User: A phenylalanine on a helix, with aromatic and acidic residues nearby, marks this site on a DUF5071 domain-containing protein from Planctomycetota.

The target is: MAIDVREHLPRDKFDIANAEALIALGHPAVSPVLPDLLEWLQDCNWPVSKPIGDFLTTLPNEMAPLIWTVLRGNDHVWKYWCIFRLISTMPADTAEQFRSELARLAEDPTETERQEELHEVAKDALNVLWPSDGG

The starting nanobody is: EVQLVESGGGLVQPGGSLRLSCVGSGRSLSLYFVGWYRQAPGQEPEFLARIRKTGKTEYADSVKGRFTISRDLAKSTVYLQMDYLKPEDTAVYYCNALLVGTGENAWGQGTQVTVSS

Co-folded model of the target and the binder:
């Protein structure tokens, strides 16, 4: 019997109970709502974003294509937290696909990317993931 | 890992000021994002302010103009200056430290702020 995981999407930034219910179901049951869960990382100031972020770090391969959708978009705050919370915690082999974009952010950011400090978080992620990269 | 201890809370009259301190030990706070949160009894936790490792600050709308986050890295301390305090600011105030790449997420024990005539 299939469980409708969408019934447990957090209703607001304080809905820890529903977030924890989805986390308890886990992968692959939550696969249809991973994009919705990623949206809660747009502002990591919200209480619900901590347990969601912690959970998403356990699914690097599933999250990688979704993170690319964020990186191709225009929400630099969301990009910042994707790099901070998700990319920087990935196994190096999964993170390798992001290495070139992190390097570009670190060395040649646009003005709006610099204003959000994407170059700083990219440098941090590169140093964590590939410490011999010679930062 | 970093350990955090808050202090500076207390009883203050409306319109008054307090300065909270968050002292870190174990590691330099220079690598961390440090933030302040509060929780009143029966209420959800509320984000107040954050200072990034770069020094960039951000504030919740509810406290902009009244609260100021700052740090003294030599003393391993982050401060929350709270001015023009109101009874609705009554809560336990917590500091939090985040570190890129490790998932480290440290919280202090909290310090009580009571705004009452």

How should I read the outcomes?

Advisor: Every structure and outcome here reflects a computed view of the interface, and none is a laboratory measurement. That phenylalanine is target F84. Numbering runs sequentially along each chain, without an antibody scheme, and each variant is compared with the parent sequence, the best design so far.

User: How do R50→P and G101→L together look for binding?

Advisor: Poor; predicted binding deteriorates. In the parent sequence, CDR2 residue R50 hydrogen-bonds to target N45 and rests against target W81, while the backbone of G101 in CDR3 bonds to target S88. The variant has no reliable pose, and neither mutation can be singled out.

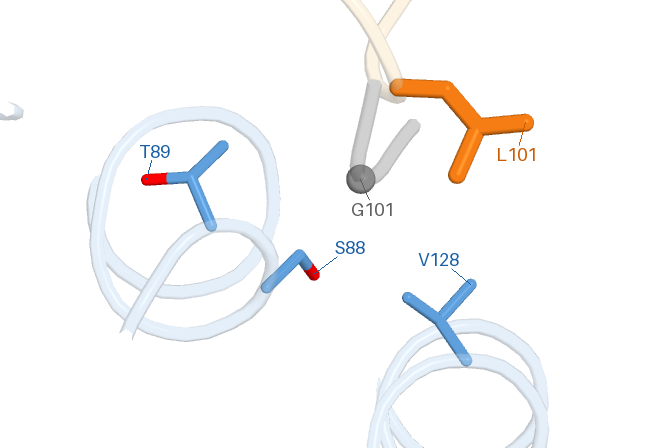
G101→L is shown near target S88, T89 and V128, with the old residue gray, the new one orange and the target's residues blue. Dashes in these pictures mark polar contacts in a single prediction; the discussion ignores those that don't recur across predictions.

User: Would T54→R make binding worse or better?

Advisor: Worse, by prediction. T54 in CDR2 hydrogen-bonds to target E117 and fits against both it and E120. Arginine might seem suited to those acids, but no dependable pose emerges, perhaps because it is too long.

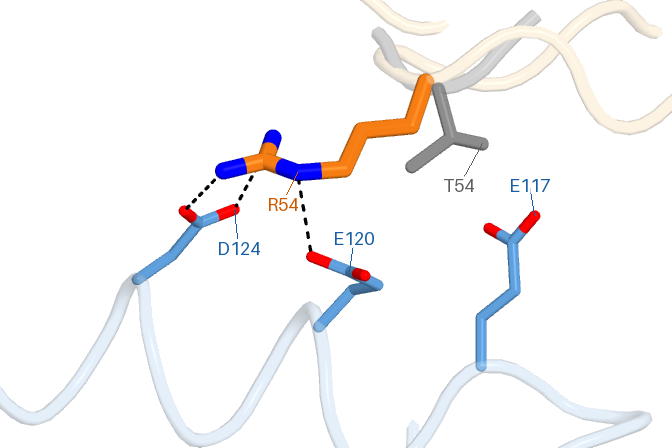
T54→R is shown with target E117, E120 and D124.

User: If the binder carried K56→N, would binding get stronger?

Advisor: No, it is expected to weaken. K56 in CDR2 bonds to the backbone of target Q115 and lies along target E117. The variant's placement is uncertain, but asparagine plausibly lacks the reach for this.

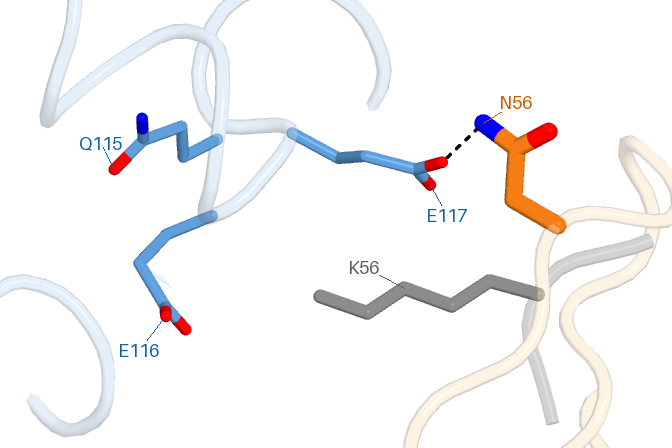
K56→N is shown with target Q115, E116 and E117.

User: How does T54→N look?

Advisor: Poor; modelled binding declines, with no settled pose. Asparagine can also form hydrogen bonds, so threonine's compact, branched shape may be what suits target E117 and E120.

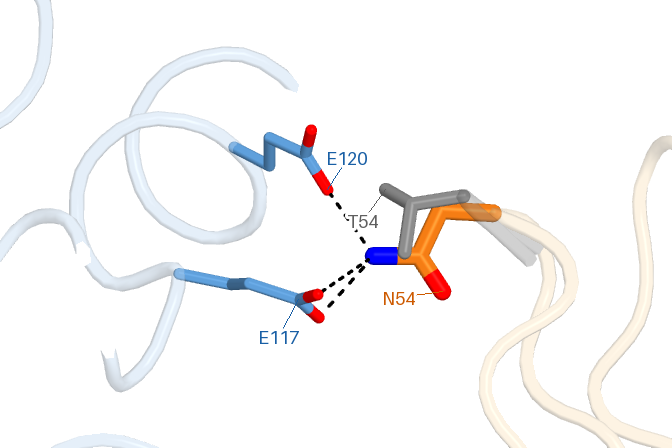
T54→N is shown with target E117 and E120.

User: Would R52→Y make the binder worse or better?

Advisor: Worse, in the prediction. R52 in CDR2 forms salt bridges with target E116 and E117, bonds to the E116 backbone and leans on target Y80. Neutral tyrosine cannot form salt bridges, which may explain why the variant finds no clear position.

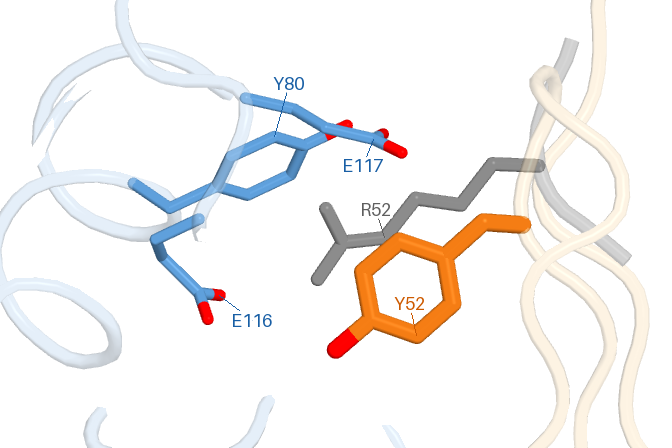
R52→Y is shown with target Y80, E116 and E117.

User: With R50→M and G103→A, would binding get stronger?

Advisor: Yes, it is predicted to strengthen. Binder M50 gives up arginine's hydrogen bond to target N45, keeps contact with target W81 and adds target C44, a patch that may prefer an uncharged, flexible side chain. Framework P45 also meets target W46. Position 103 in CDR3 makes no lasting contact before or after, though the two effects cannot be separated. Both mutations enter the parent sequence.

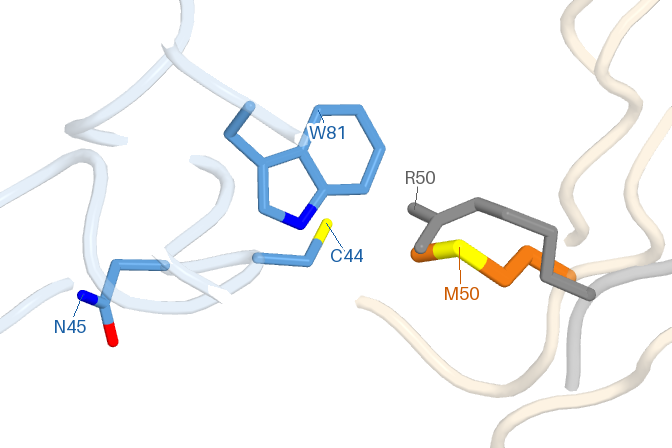
R50→M is shown with target C44, N45 and W81.

User: How does G101→A look for binding?

Advisor: Very poor; computed binding falls sharply. The parent's G101 bonds to target S88 through its backbone, whereas the variant cannot be placed reliably. Even a methyl group may crowd this spot or disfavor the loop's shape.

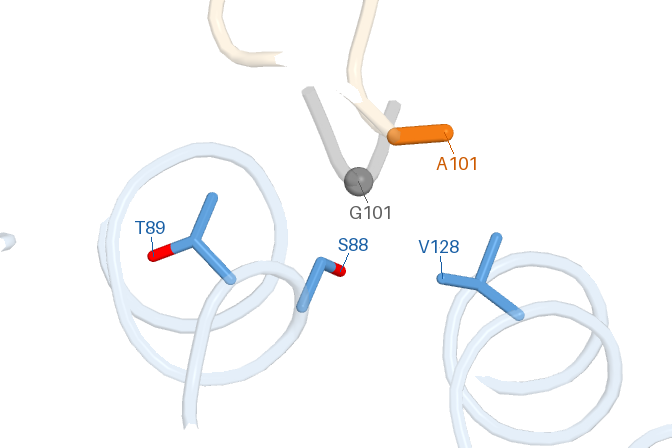
G101→A is shown with target S88, T89 and V128.

User: Would F33→V with R52→Y be worse or better?

Advisor: Worse, as modelled. F33 in CDR1 touches target W81 and F84, but valine reaches only F84. Binder Y52 stays against target Y80 while losing arginine's bonds to target E116 and E117. Binder P45 also leaves target W46, and binder E58 moves away from the like-charged target E116. Either mutation could contribute to the decline.

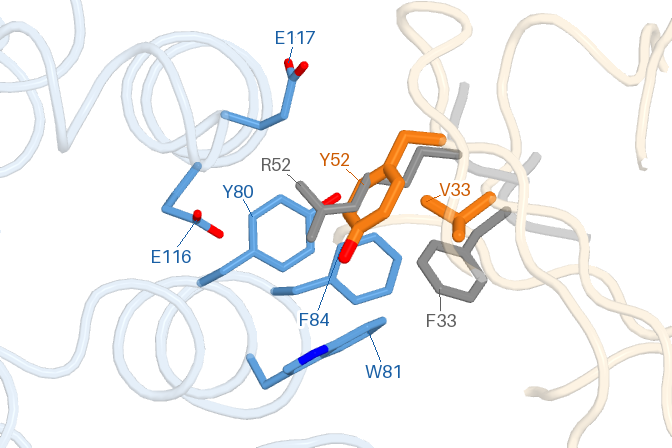
R52→Y and F33→V are shown with target Y80, W81, F84, E116 and E117.

User: If the binder carried R52→Q, would binding get stronger?

Advisor: No, it is expected to weaken greatly, and no trustworthy pose remains. Glutamine is polar but neutral, so, taken with tyrosine, it suggests that target E116 and E117 need a positive partner here.

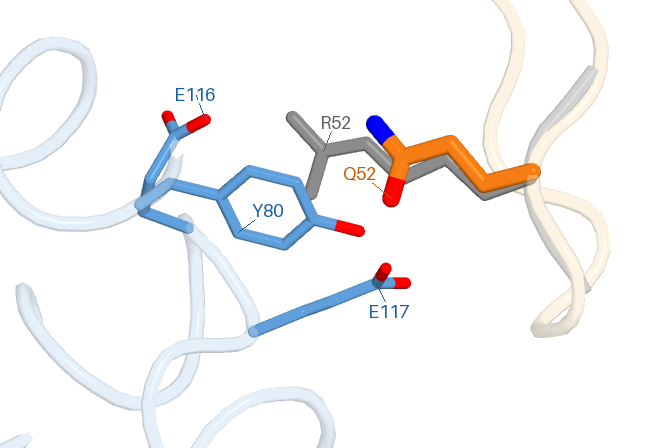
R52→Q is laid onto the parent's pose beside target Y80, E116 and E117.

User: How does R52→Q look when paired with V100→L?

Advisor: Very poor; predicted binding drops steeply. V100 in CDR3 sits against target F84 and D124 in the parent, but the variant's contacts are uncertain. R52→Q causes a large loss alone, so this says little about leucine.

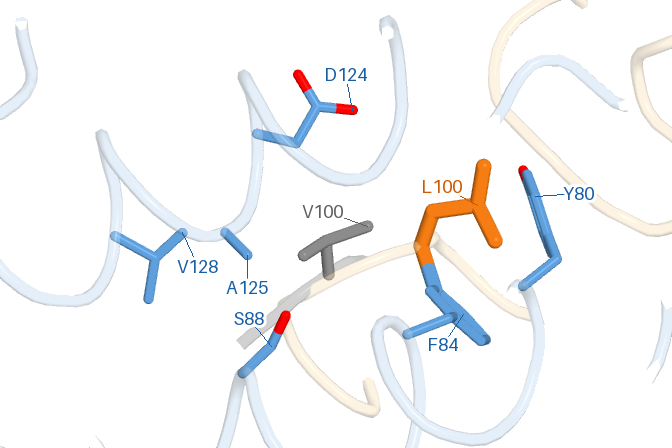
V100→L is shown with target F84, S88, D124 and V128.

User: Would E58→R with V100→Y be worse or better?

Advisor: Far worse, by prediction. E58 in CDR2 lies near target E116, so reversing its charge looks reasonable, yet the variant has no convincing pose. Tyrosine may be too bulky beside target F84 and D124, but the pair leaves the cause open.

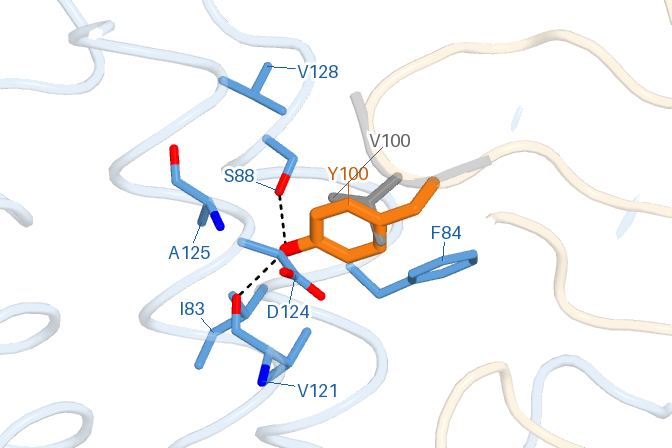
V100→Y is shown with target I83, F84, S88, D124 and V128.

User: With L98→F, would binding get stronger?

Advisor: No, modelled binding weakens. This CDR3 position touches target F84 with either side chain, but framework P45 and W107 both lose contact with target W46. The ring may shift how the whole nanobody sits.

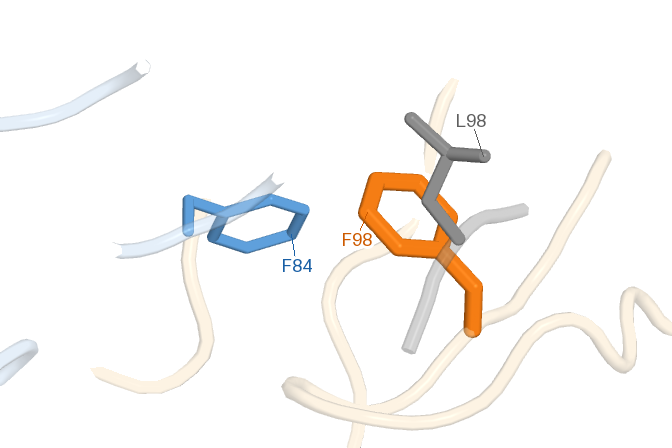
L98→F is shown with target F84.

User: How does E58→L look?

Advisor: Poor; computed binding deteriorates. Leucine removes a negative charge near target E116 and makes no consistent contact itself. Less repulsion should help, so these contacts do not explain the result.

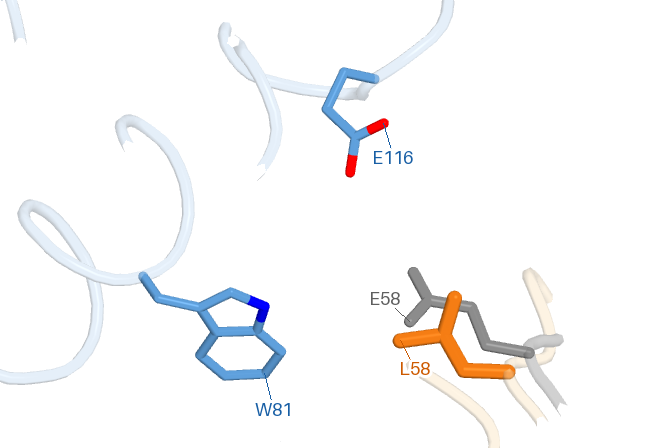
E58→L is shown with target W81 and E116.

User: Would K53→R make binding worse or better?

Advisor: Better, in the prediction. K53 in CDR2 forms a salt bridge with target D124, and arginine keeps it while adding one to target E120. Its broad charged group probably spans these acids, which lie a helical turn apart. R53 joins the parent sequence.

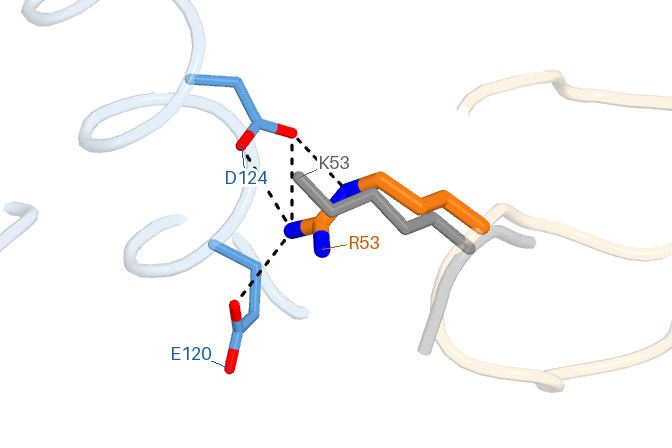
K53→R is shown with target E120 and D124.

User: If the binder carried L99→Y, would binding get stronger?

Advisor: No, it is predicted to weaken. Both side chains at this CDR3 position only graze target F84, so the contacts offer no clear reason.

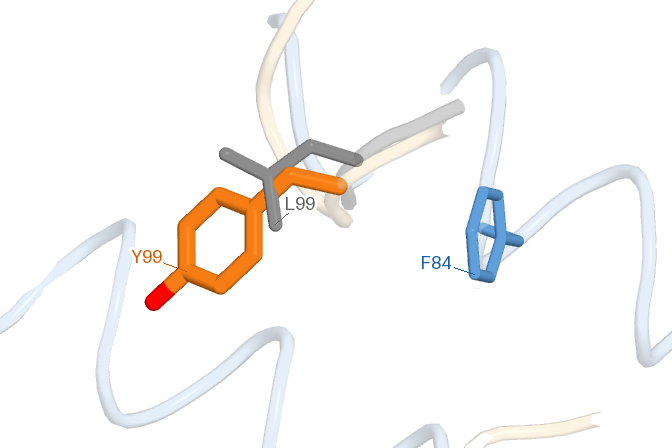
L99→Y is shown with target F84.

User: How does V100→L look on its own?

Advisor: Very promising; predicted binding improves greatly. Leucine retains valine's contacts with target F84 and D124 and extends to target S88 and V128, apparently filling space that valine leaves open. Framework Y37 also gains a hydrogen bond to the backbone of target N45. The earlier paired loss therefore probably comes from R52→Q, although the parents differ. L100 is carried forward.

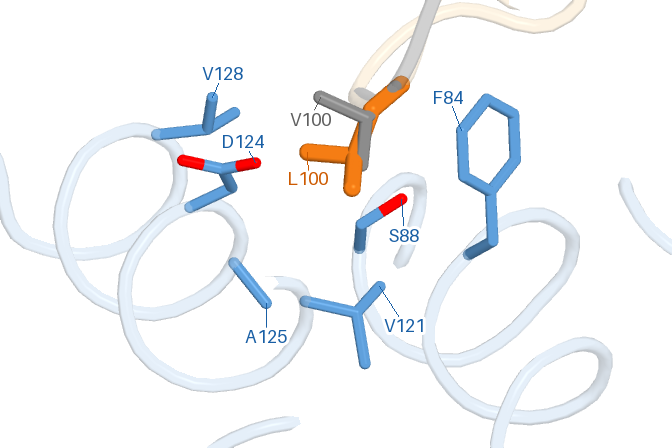
V100→L is shown with target F84, S88, V121, D124, A125 and V128.

User: Would L100→E be worse or better?

Advisor: Far worse, as modelled, and without a dependable pose. Glutamate would put a negative charge among the nonpolar target F84 and V128 and beside acidic target D124, likely replacing good packing with repulsion.

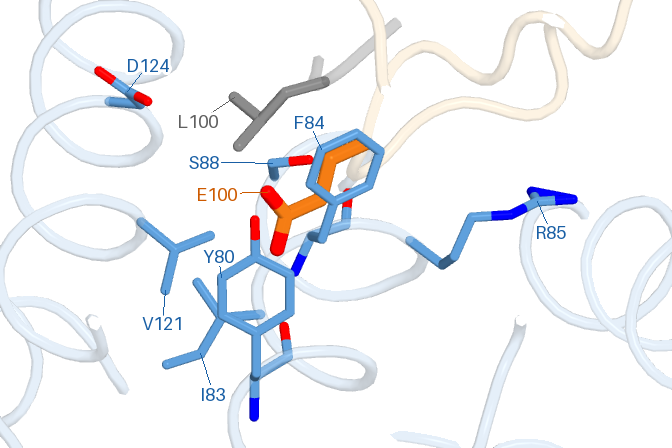
L100→E is laid onto the parent's pose beside target F84, S88, V121 and D124.

User: Which design comes out best overall?

Advisor: The one carrying R50→M, K53→R, V100→L and G103→A. It is predicted to bind far better than the start, and its interface is modelled with confidence.

Its sequence is: EVQLVESGGGLVQPGGSLRLSCVGSGRSLSLYFVGWYRQAPGQEPEFLAMIRRTGKTEYADSVKGRFTISRDLAKSTVYLQMDYLKPEDTAVYYCNALLLGTAENAWGQGTQVTVSS

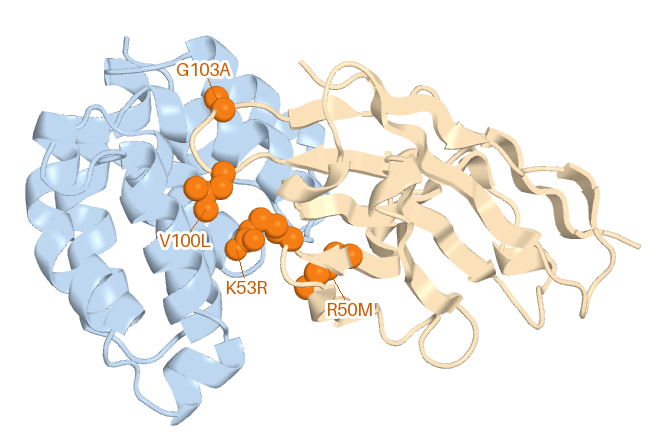
The whole final complex is shown with the target pale blue, the binder pale orange and the side chains that differ from the start as orange spheres.

User: What does this target want from a binder?

Advisor: The predictions favor nonpolar packing around target F84, supplied by an aromatic ring at binder F33 and leucines at binder 98 and 100. They also favor glycine at binder 101, whose backbone bonds to target S88.

Along the target's acidic stretch of E116, E117, E120 and D124, they favor arginines at binder 52 and 53, a compact threonine at 54 and a long lysine at 56. Binder M50 and A103 are supported only as a pair, and neither holds a steady contact in the final complex. Framework Y37, E44, P45, F47 and W107, with CDR3 residues N96 and N105, extend the interface, but no variant tests them.

The predictions argue against neutral replacements for binder R52, an acid at 100, a side chain at 101, and aromatic rings at 98 or 99. Charge alone is an unreliable guide, since both adding arginine at binder 54 and replacing the acid at 58 with leucine weaken predicted binding.